Interviewer: What is the target?

Designer: It is a RelE/ParE family toxin from a type II toxin-antitoxin system in Duganella, possibly just one domain of the protein. The site is a mostly helical surface, with a strand and a loop at its edges.

Interviewer: The target's sequence is: MTLPITFDPAATADVVDAVHWYEGQRKGLGARFYAEMTRVVKLAAAHPLRYPLTQSDIRRISLHRFPYSIYFRVEPKRLVVLAVFHARRNPSRLTP

The starting binder is a nanobody, numbered sequentially along its chain: EVQLVESGGGLVQAGGSLRLSCVASGITISTNMMAWYRQPPGNERDWVATIFMDSTYYADSVKGRFTVSRDNAKNTLYLQMNSLEPEDTATYYCWDFENAIWGQGTLVTVSS

This is the structural model for those sequences.
Amino acid sequence: MTLPITFDPAATADVVDAVHWYEGQRKGLGARFYAEMTRVVKLAAAHPLRYPLTQSDIRRISLHRFPYSIYFRVEPKRLVVLAVFHARRNPSRLTP
Amino acid sequence: EVQLVESGGGLVQAGGSLRLSCVASGITISTNMMAWYRQPPGNERDWVATIFMDSTYYADSVKGRFTVSRDNAKNTLYLQMNSLEPEDTATYYCWDFENAIWGQGTLVTVSS
Repeated sequence: MTLPITFDPAATADVVDAVHWYEGQRKGLGARFYAEMTRVVKLAAAHPLRYPLTQSDIRRISLHRFPYSIYFRVEPKRLVVLAVFHARRNPSRLTP
Repeated sequence: EVQLVESGGGLVQAGGSLRLSCVASGITISTNMMAWYRQPPGNERDWVATIFMDSTYYADSVKGRFTVSRDNAKNTLYLQMNSLEPEDTATYYCWDFENAIWGQGTLVTVSS
């Protein structure tokens, strides 16, 4: 069962910021980041309960080729992406 | 066949406005990260604007003058260009990050 995917506005900003940062490093790298991020979110949506909880109801899955993690919540009818953070970043925005 | 087709370009006087369209076929773009780029004569493609979900982002040179949007019912991406300057003269391309495809481009010429 694959859940529909929703991005919180803050998470969309995270993605756009990362894509443009990587594109500034090398032409085409932003597109590769986006492709990897998208693949990983779809994997989480297909197997939402496989990934470890970080706090409360928030789960995390890491990208393989980029030092970023995707933080998400599984709701009855959807997967909600809450943040897309660099691995060394403190996820303070996710605390209630 | 997967295609992006830009239109709406033309000759316009400085200070004028144009709206560019990018119609997608063979794919649905409603949630894709999409962007507008432009290639001034004799130069490389420069980023102009990006839309992802409901968030929009702009190059400093176009902030406040250009607006990117999309109409999901028409599977179309738009670029509203206001207060055009001669420096905005370029071929404008849309780009779909999801499918890694470019459109054919539409020429915008801004005269004094």

How do they meet?

Designer: The binder's CDR loops cover a hydrophobic patch that includes the target's Val16, Val19 and Tyr34, while the binder's framework Trp47 rests against the target's His20. These structures and their effects on binding, however believable, are computed and not measured. Each design is compared with the parent, the best so far.

Interviewer: What comes of aspartate in place of Asn32 and threonine in place of Glu98?

Designer: Asn32, in CDR1, grazes the target's Tyr34, and Glu98, in CDR3, forms a salt bridge with the target's Lys42. Predicted affinity holds steady, so the parent stays. Both new residues only brush Tyr34, suggesting that the bridge is dispensable.

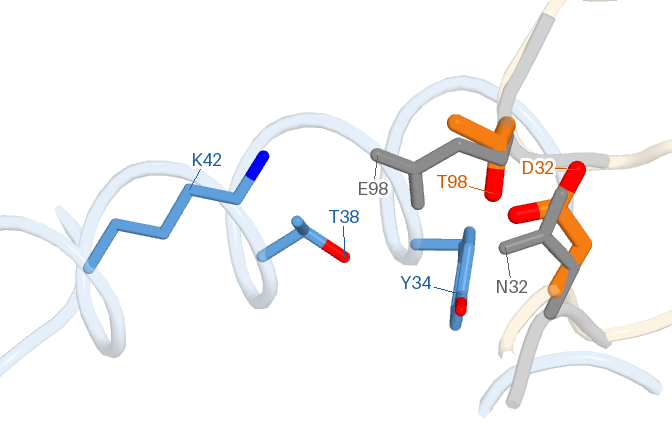
Aspartate in place of Asn32 and threonine in place of Glu98 near the target's Tyr34 and Lys42, with old side chains gray, new ones orange and target residues blue. The close-ups each come from a single predicted structure, whose polar contacts are dashed; only those that persist from model to model count as bonds in the text.

Interviewer: And isoleucine in place of Glu98?

Designer: This removes the same salt bridge. It is predicted to be harmless, but is not kept. Isoleucine leans on the target's Tyr34, perhaps trading one modest contact for another.

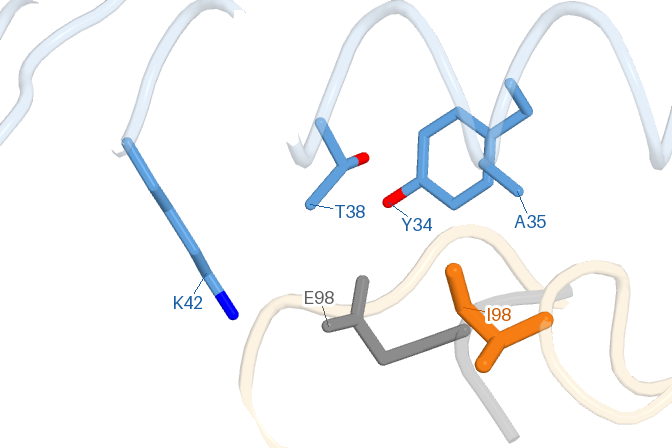
Isoleucine in place of Glu98, with the target's Tyr34 and Lys42.

Interviewer: What about asparagine in place of Phe52?

Designer: This CDR2 ring sits among the target's Phe7, Thr12, Val15, Val16 and Tyr34. Predicted affinity falls sharply. No reliable binding arrangement emerges, probably because a small polar amide cannot fill that greasy space.

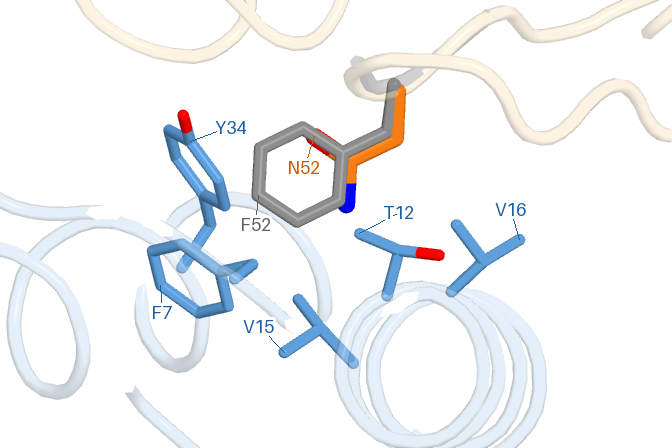
Asparagine in place of Phe52, overlaid on the parent's pose, with the target's Phe7, Val15, Val16 and Tyr34.

Interviewer: Glutamine in place of Thr50, with lysine in place of Ser55?

Designer: Both old residues make hydrogen bonds from CDR2, Thr50 to the target's His20 and Ser55 to its Thr12. The pair is expected to reduce affinity greatly. The complex becomes uncertain, and this design cannot tell us which longer side chain is responsible.

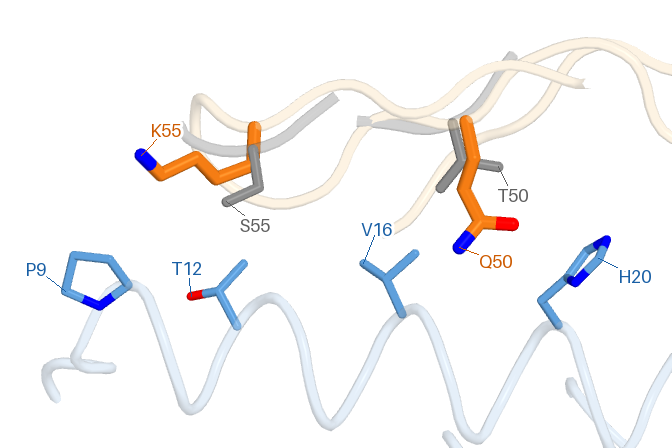
Glutamine in place of Thr50 and lysine in place of Ser55, with the target's Thr12 and His20.

Interviewer: How about leucine in place of Met53 and glycine in place of Ser55?

Designer: Met53 lies against the target's Phe7 and Thr12, and Ser55 has that bond to Thr12. Predicted affinity rises, and this becomes the parent. Leucine keeps the Phe7 contact, while glycine has no lasting partner. The binder's Glu98 exchanges its salt bridge for a hydrogen bond to the target's Tyr34. The binder's framework Tyr37 now hydrogen-bonds to the target's His20 and packs against it and Glu23. The nanobody may be seating better, though neither mutation can take the credit alone.

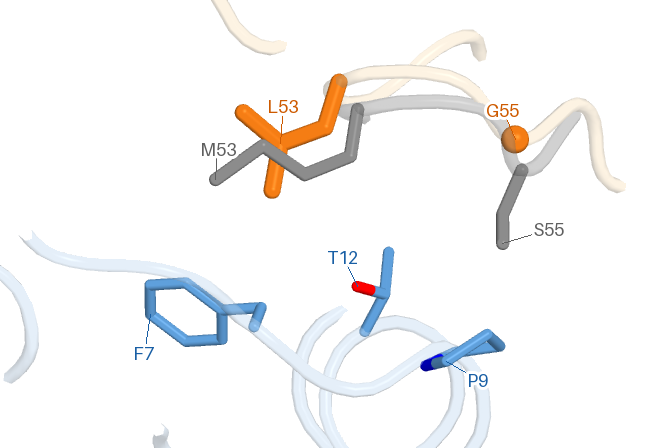
Leucine in place of Met53 and glycine in place of Ser55, with the target's Phe7 and Thr12.

Interviewer: Suppose we put tyrosine in place of Met33 and glutamine in place of Glu98?

Designer: Met33, in CDR1, nestles against the target's Val16, Val19 and Tyr34, and Glu98 bonds to that same tyrosine. Together the mutations are predicted to be very harmful. The new ring adds the target's Val15, but glutamine scarcely reaches Tyr34, and the binder's Tyr37 loses its hold on the target's His20 and Glu23.

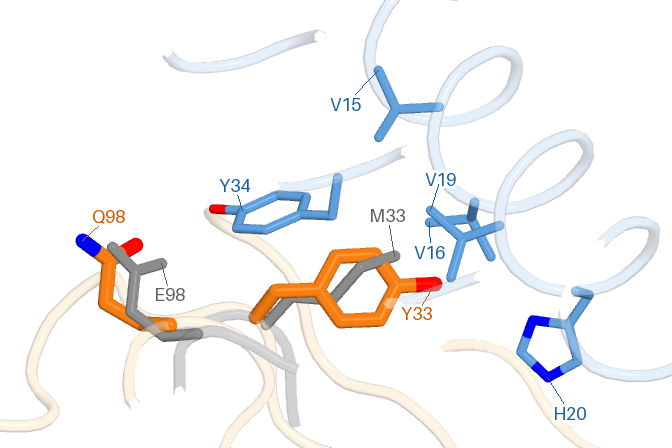
Tyrosine in place of Met33 and glutamine in place of Glu98, with the target's Val16, Val19 and Tyr34.

Interviewer: And tyrosine in place of Met33 by itself?

Designer: With only the methionine on that patch changed, predicted affinity falls, though less steeply, so glutamine apparently added to the damage. The ring again reaches the target's Val15, and the binder's Tyr37 again lets go, despite a new salt bridge from the binder's Glu44 to the target's Lys27. A rigid ring may prop the surfaces apart.

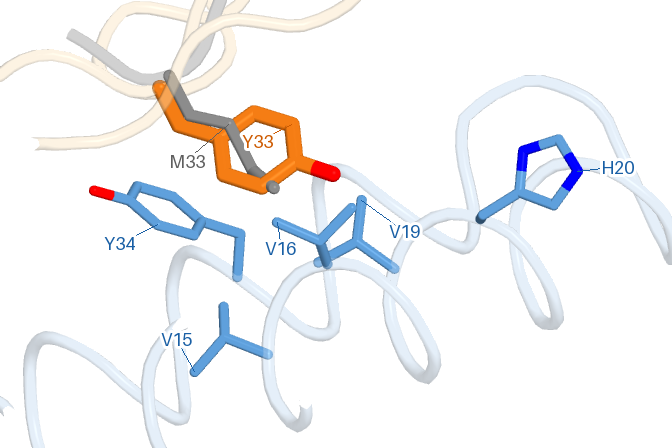
Tyrosine in place of Met33, with the target's Val15, Val16, Val19 and Tyr34.

Interviewer: What does glutamine in place of Thr50 do alone?

Designer: In this parent, Thr50 touches the target's Val16 as well as bonding to its His20. The mutation is predicted to diminish binding severely, with no dependable pose. Glutamine can make hydrogen bonds too, but is probably too long here. It could account for the earlier loss with Lys55, whose own effect remains unknown.

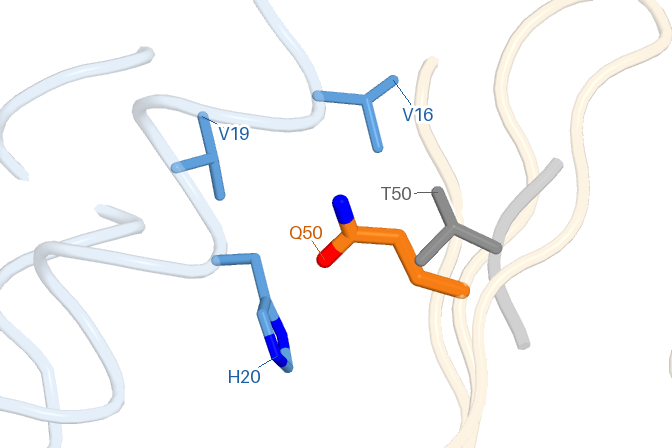
Glutamine in place of Thr50, with the target's Val16 and His20.

Interviewer: Tryptophan in place of Met33?

Designer: That replaces the flexible chain lying on the target's Val16, Val19 and Tyr34. Predicted affinity falls a long way, and the binder finds no convincing placement. Tryptophan fares worse than tyrosine, which fits a space with limited room.

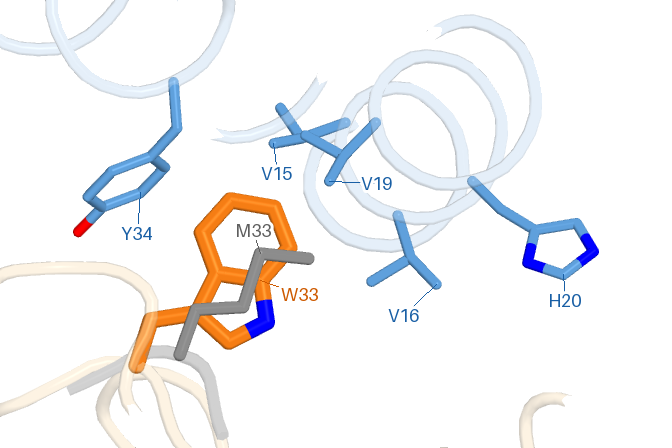
Tryptophan in place of Met33, with the target's Val16, Val19 and Tyr34.

Interviewer: What happens with glycine in place of Asp54?

Designer: Asp54, in CDR2, has no stable contact with the target. The mutation is predicted to boost binding and joins the parent. Glycine has no such contact either, so contacts don't explain the gain. It might let the loop turn more comfortably.

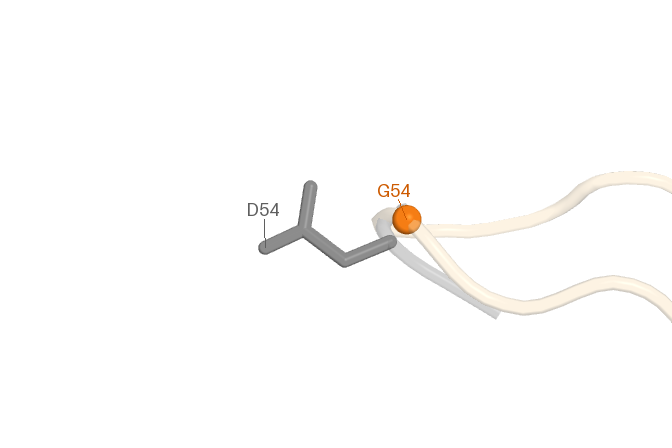
Glycine in place of Asp54, with no target residue near enough to show.

Interviewer: And phenylalanine in place of Glu98?

Designer: Glu98 still hydrogen-bonds to the target's Tyr34. A large fall in affinity is predicted. The ring packs against Tyr34, but the binder's Tyr37 slips off the target's Glu23, and its Thr50 off the target's Val16. Since threonine and isoleucine were tolerated in the starting binder, the ring's bulk or the changed parent may be to blame.

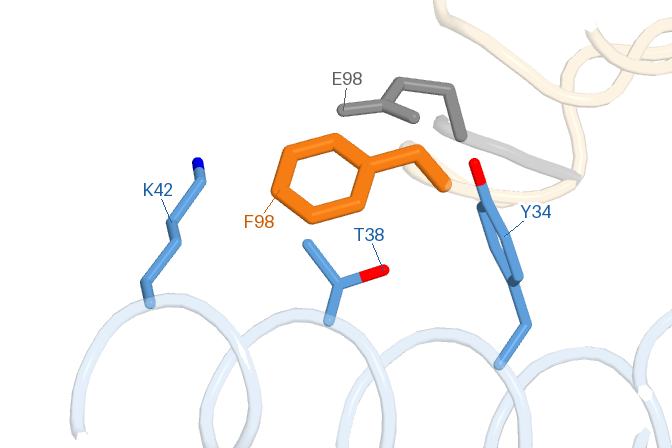
Phenylalanine in place of Glu98, with the target's Tyr34 and Lys42.

Interviewer: What about serine in place of Phe97?

Designer: This CDR3 ring spreads across the target's Val19, Glu23, Gly30, Ala31 and Tyr34. Predicted affinity is about unchanged, and the parent stays. Serine touches only Tyr34, but the binder's Trp95 gains contact with the target's Val19 and His20, plausibly making up for the missing ring.

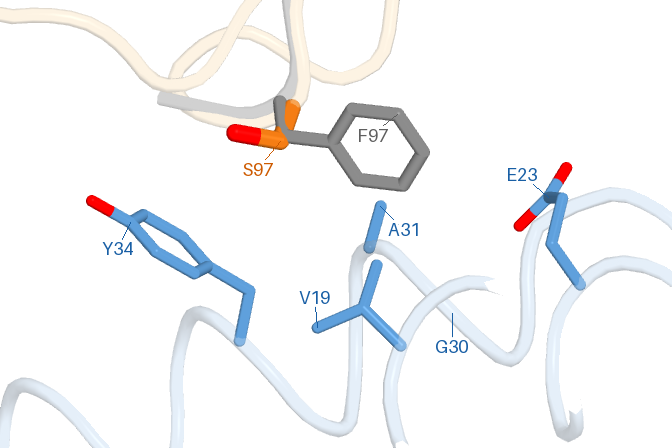
Serine in place of Phe97, with the target's Val19, Ala31 and Tyr34.

Interviewer: Threonine in place of Tyr57?

Designer: Tyr57, in CDR2, covers the target's Thr12, Ala13 and Val16. The mutation is expected to reduce affinity greatly. The binder shifts, putting threonine against the target's Val16 and His20, and the binder's Tyr37 loses the target's Glu23. The broad ring may be what keeps the nanobody aligned on the helix.

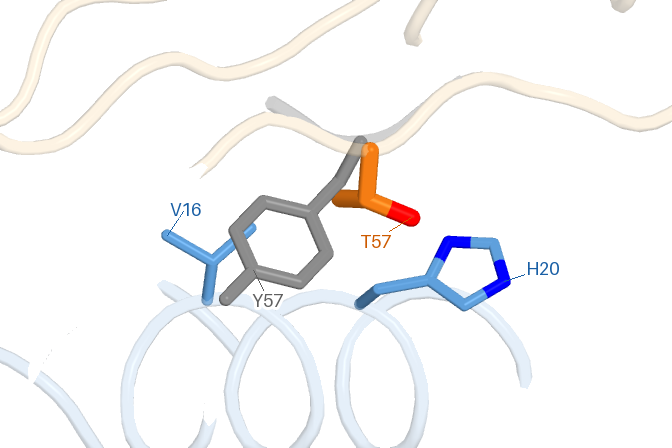
Threonine in place of Tyr57, with the parent overlaid on the new pose, beside the target's Val16 and His20.

Interviewer: And glutamate in place of Tyr57?

Designer: The same cover over the target's Thr12, Ala13 and Val16 is at stake. Predicted affinity falls steeply, and no trustworthy complex forms. Besides removing the ring, this puts a charge against a largely nonpolar surface, which is likely to be costly.

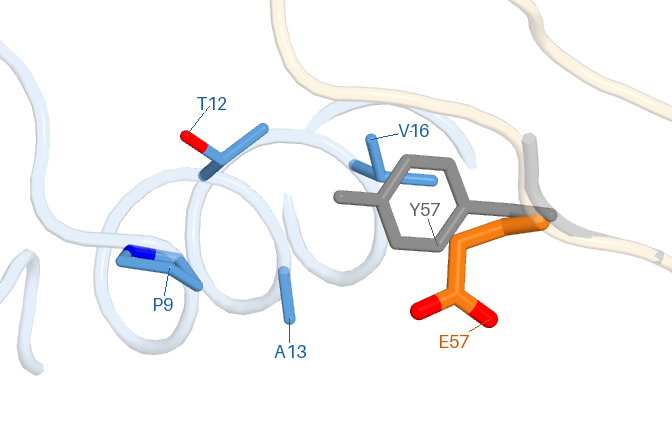
Glutamate in place of Tyr57, overlaid on the parent's pose, with the target's Thr12, Ala13 and Val16.

Interviewer: How does isoleucine in place of Tyr57 fare, with tyrosine in place of Phe97?

Designer: One old ring lies by the target's Ala13 and Val16, the other by its Val19 and Tyr34. The combination is predicted to diminish binding drastically, leaving the pose unresolved. Losing Tyr57 is a plausible cause, but the added hydroxyl at 97 could contribute.

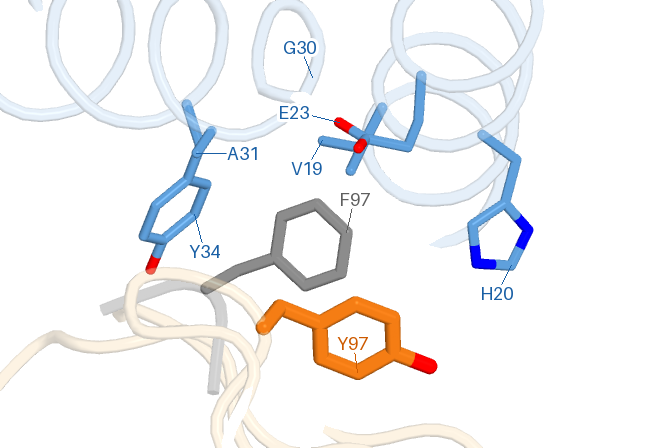
Tyrosine in place of Phe97, with the target's Val19, Glu23 and Tyr34.

Interviewer: Glutamine in place of Leu53, along with glutamine in place of Ala100?

Designer: Leu53 rests on the target's Phe7, and Ala100, in CDR3, skims the target's Ala31. This design is predicted to be harmful. Gln53 touches the target's Phe7 and Thr12, and Gln100 grazes its Ala31 and Ala35, but the binder's Tyr37 and Trp95 both lose the target's Glu23. An amide may suit Phe7 less than leucine does, though the two effects cannot be separated.

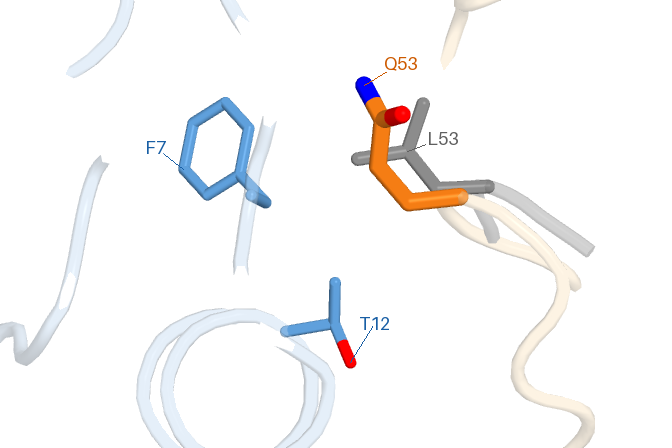
Glutamine in place of Leu53, with the target's Phe7 and Thr12.

Interviewer: What of tyrosine in place of Phe52 and leucine in place of Tyr57?

Designer: Phe52 now contacts the target's Thr12, Val15, Val16 and Tyr34, with Tyr57 alongside on Thr12, Ala13 and Val16. Predicted affinity falls heavily, and there is no credible pose to inspect. Burying a hydroxyl at 52 or losing the ring at 57 could each explain it.

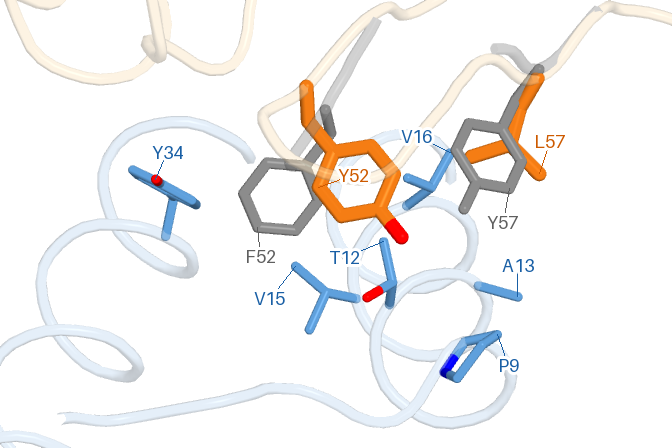
Tyrosine in place of Phe52 and leucine in place of Tyr57, overlaid on the parent's pose, with the target's Thr12, Val16 and Tyr34.

Interviewer: And valine in place of Phe97?

Designer: This removes the ring reaching from the target's Val19 and Glu23 to its Tyr34. The mutation is expected to enhance affinity and is kept. Valine touches only Tyr34, and the binder's Glu98 loses its hydrogen bond there, but the binder's Trp95 gains the target's Val19, His20 and Gly30. Like serine, valine seems to make room for the tryptophan, while probably offering Tyr34 a better nonpolar partner.

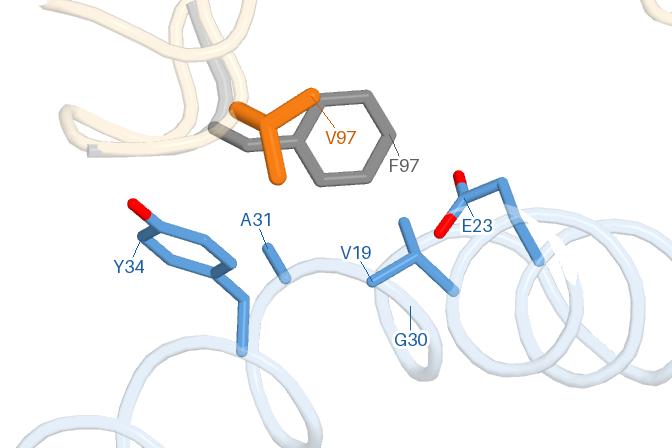
Valine in place of Phe97, with the target's Val19, Gly30 and Tyr34.

Interviewer: Which design comes out best overall?

Designer: That one, with Leu53, Gly54, Gly55 and Val97. Its modelled interface is confident, and its predicted affinity is far above that of the start.

Its sequence is: EVQLVESGGGLVQAGGSLRLSCVASGITISTNMMAWYRQPPGNERDWVATIFLGGTYYADSVKGRFTVSRDNAKNTLYLQMNSLEPEDTATYYCWDVENAIWGQGTLVTVSS

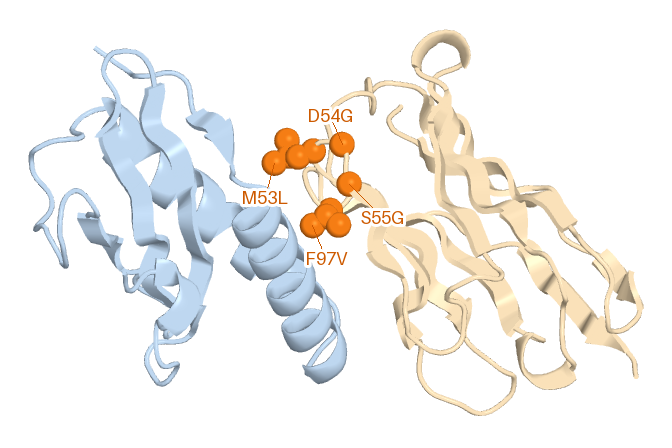
The final complex, with the target pale blue, the binder pale orange and side chains that differ from the start as orange spheres.

Interviewer: So what does this target want from a binder?

Designer: The predictions favor close hydrophobic cover of the target's Val16, Val19 and Tyr34, supplied by a flexible methionine at binder position 33 and aromatic rings at 52 and 57. The target's His20 takes hydrogen bonds from the binder's compact Thr50 and its framework Tyr37 and Trp47. The predictions also favor leucine at 53 against the target's Phe7, followed by two glycines, and a small nonpolar residue at 97 that leaves space for the binder's Trp95. They weigh against bulky rings at 33 or 98, a long side chain like glutamine at 50, and giving up the rings at 52 or 57.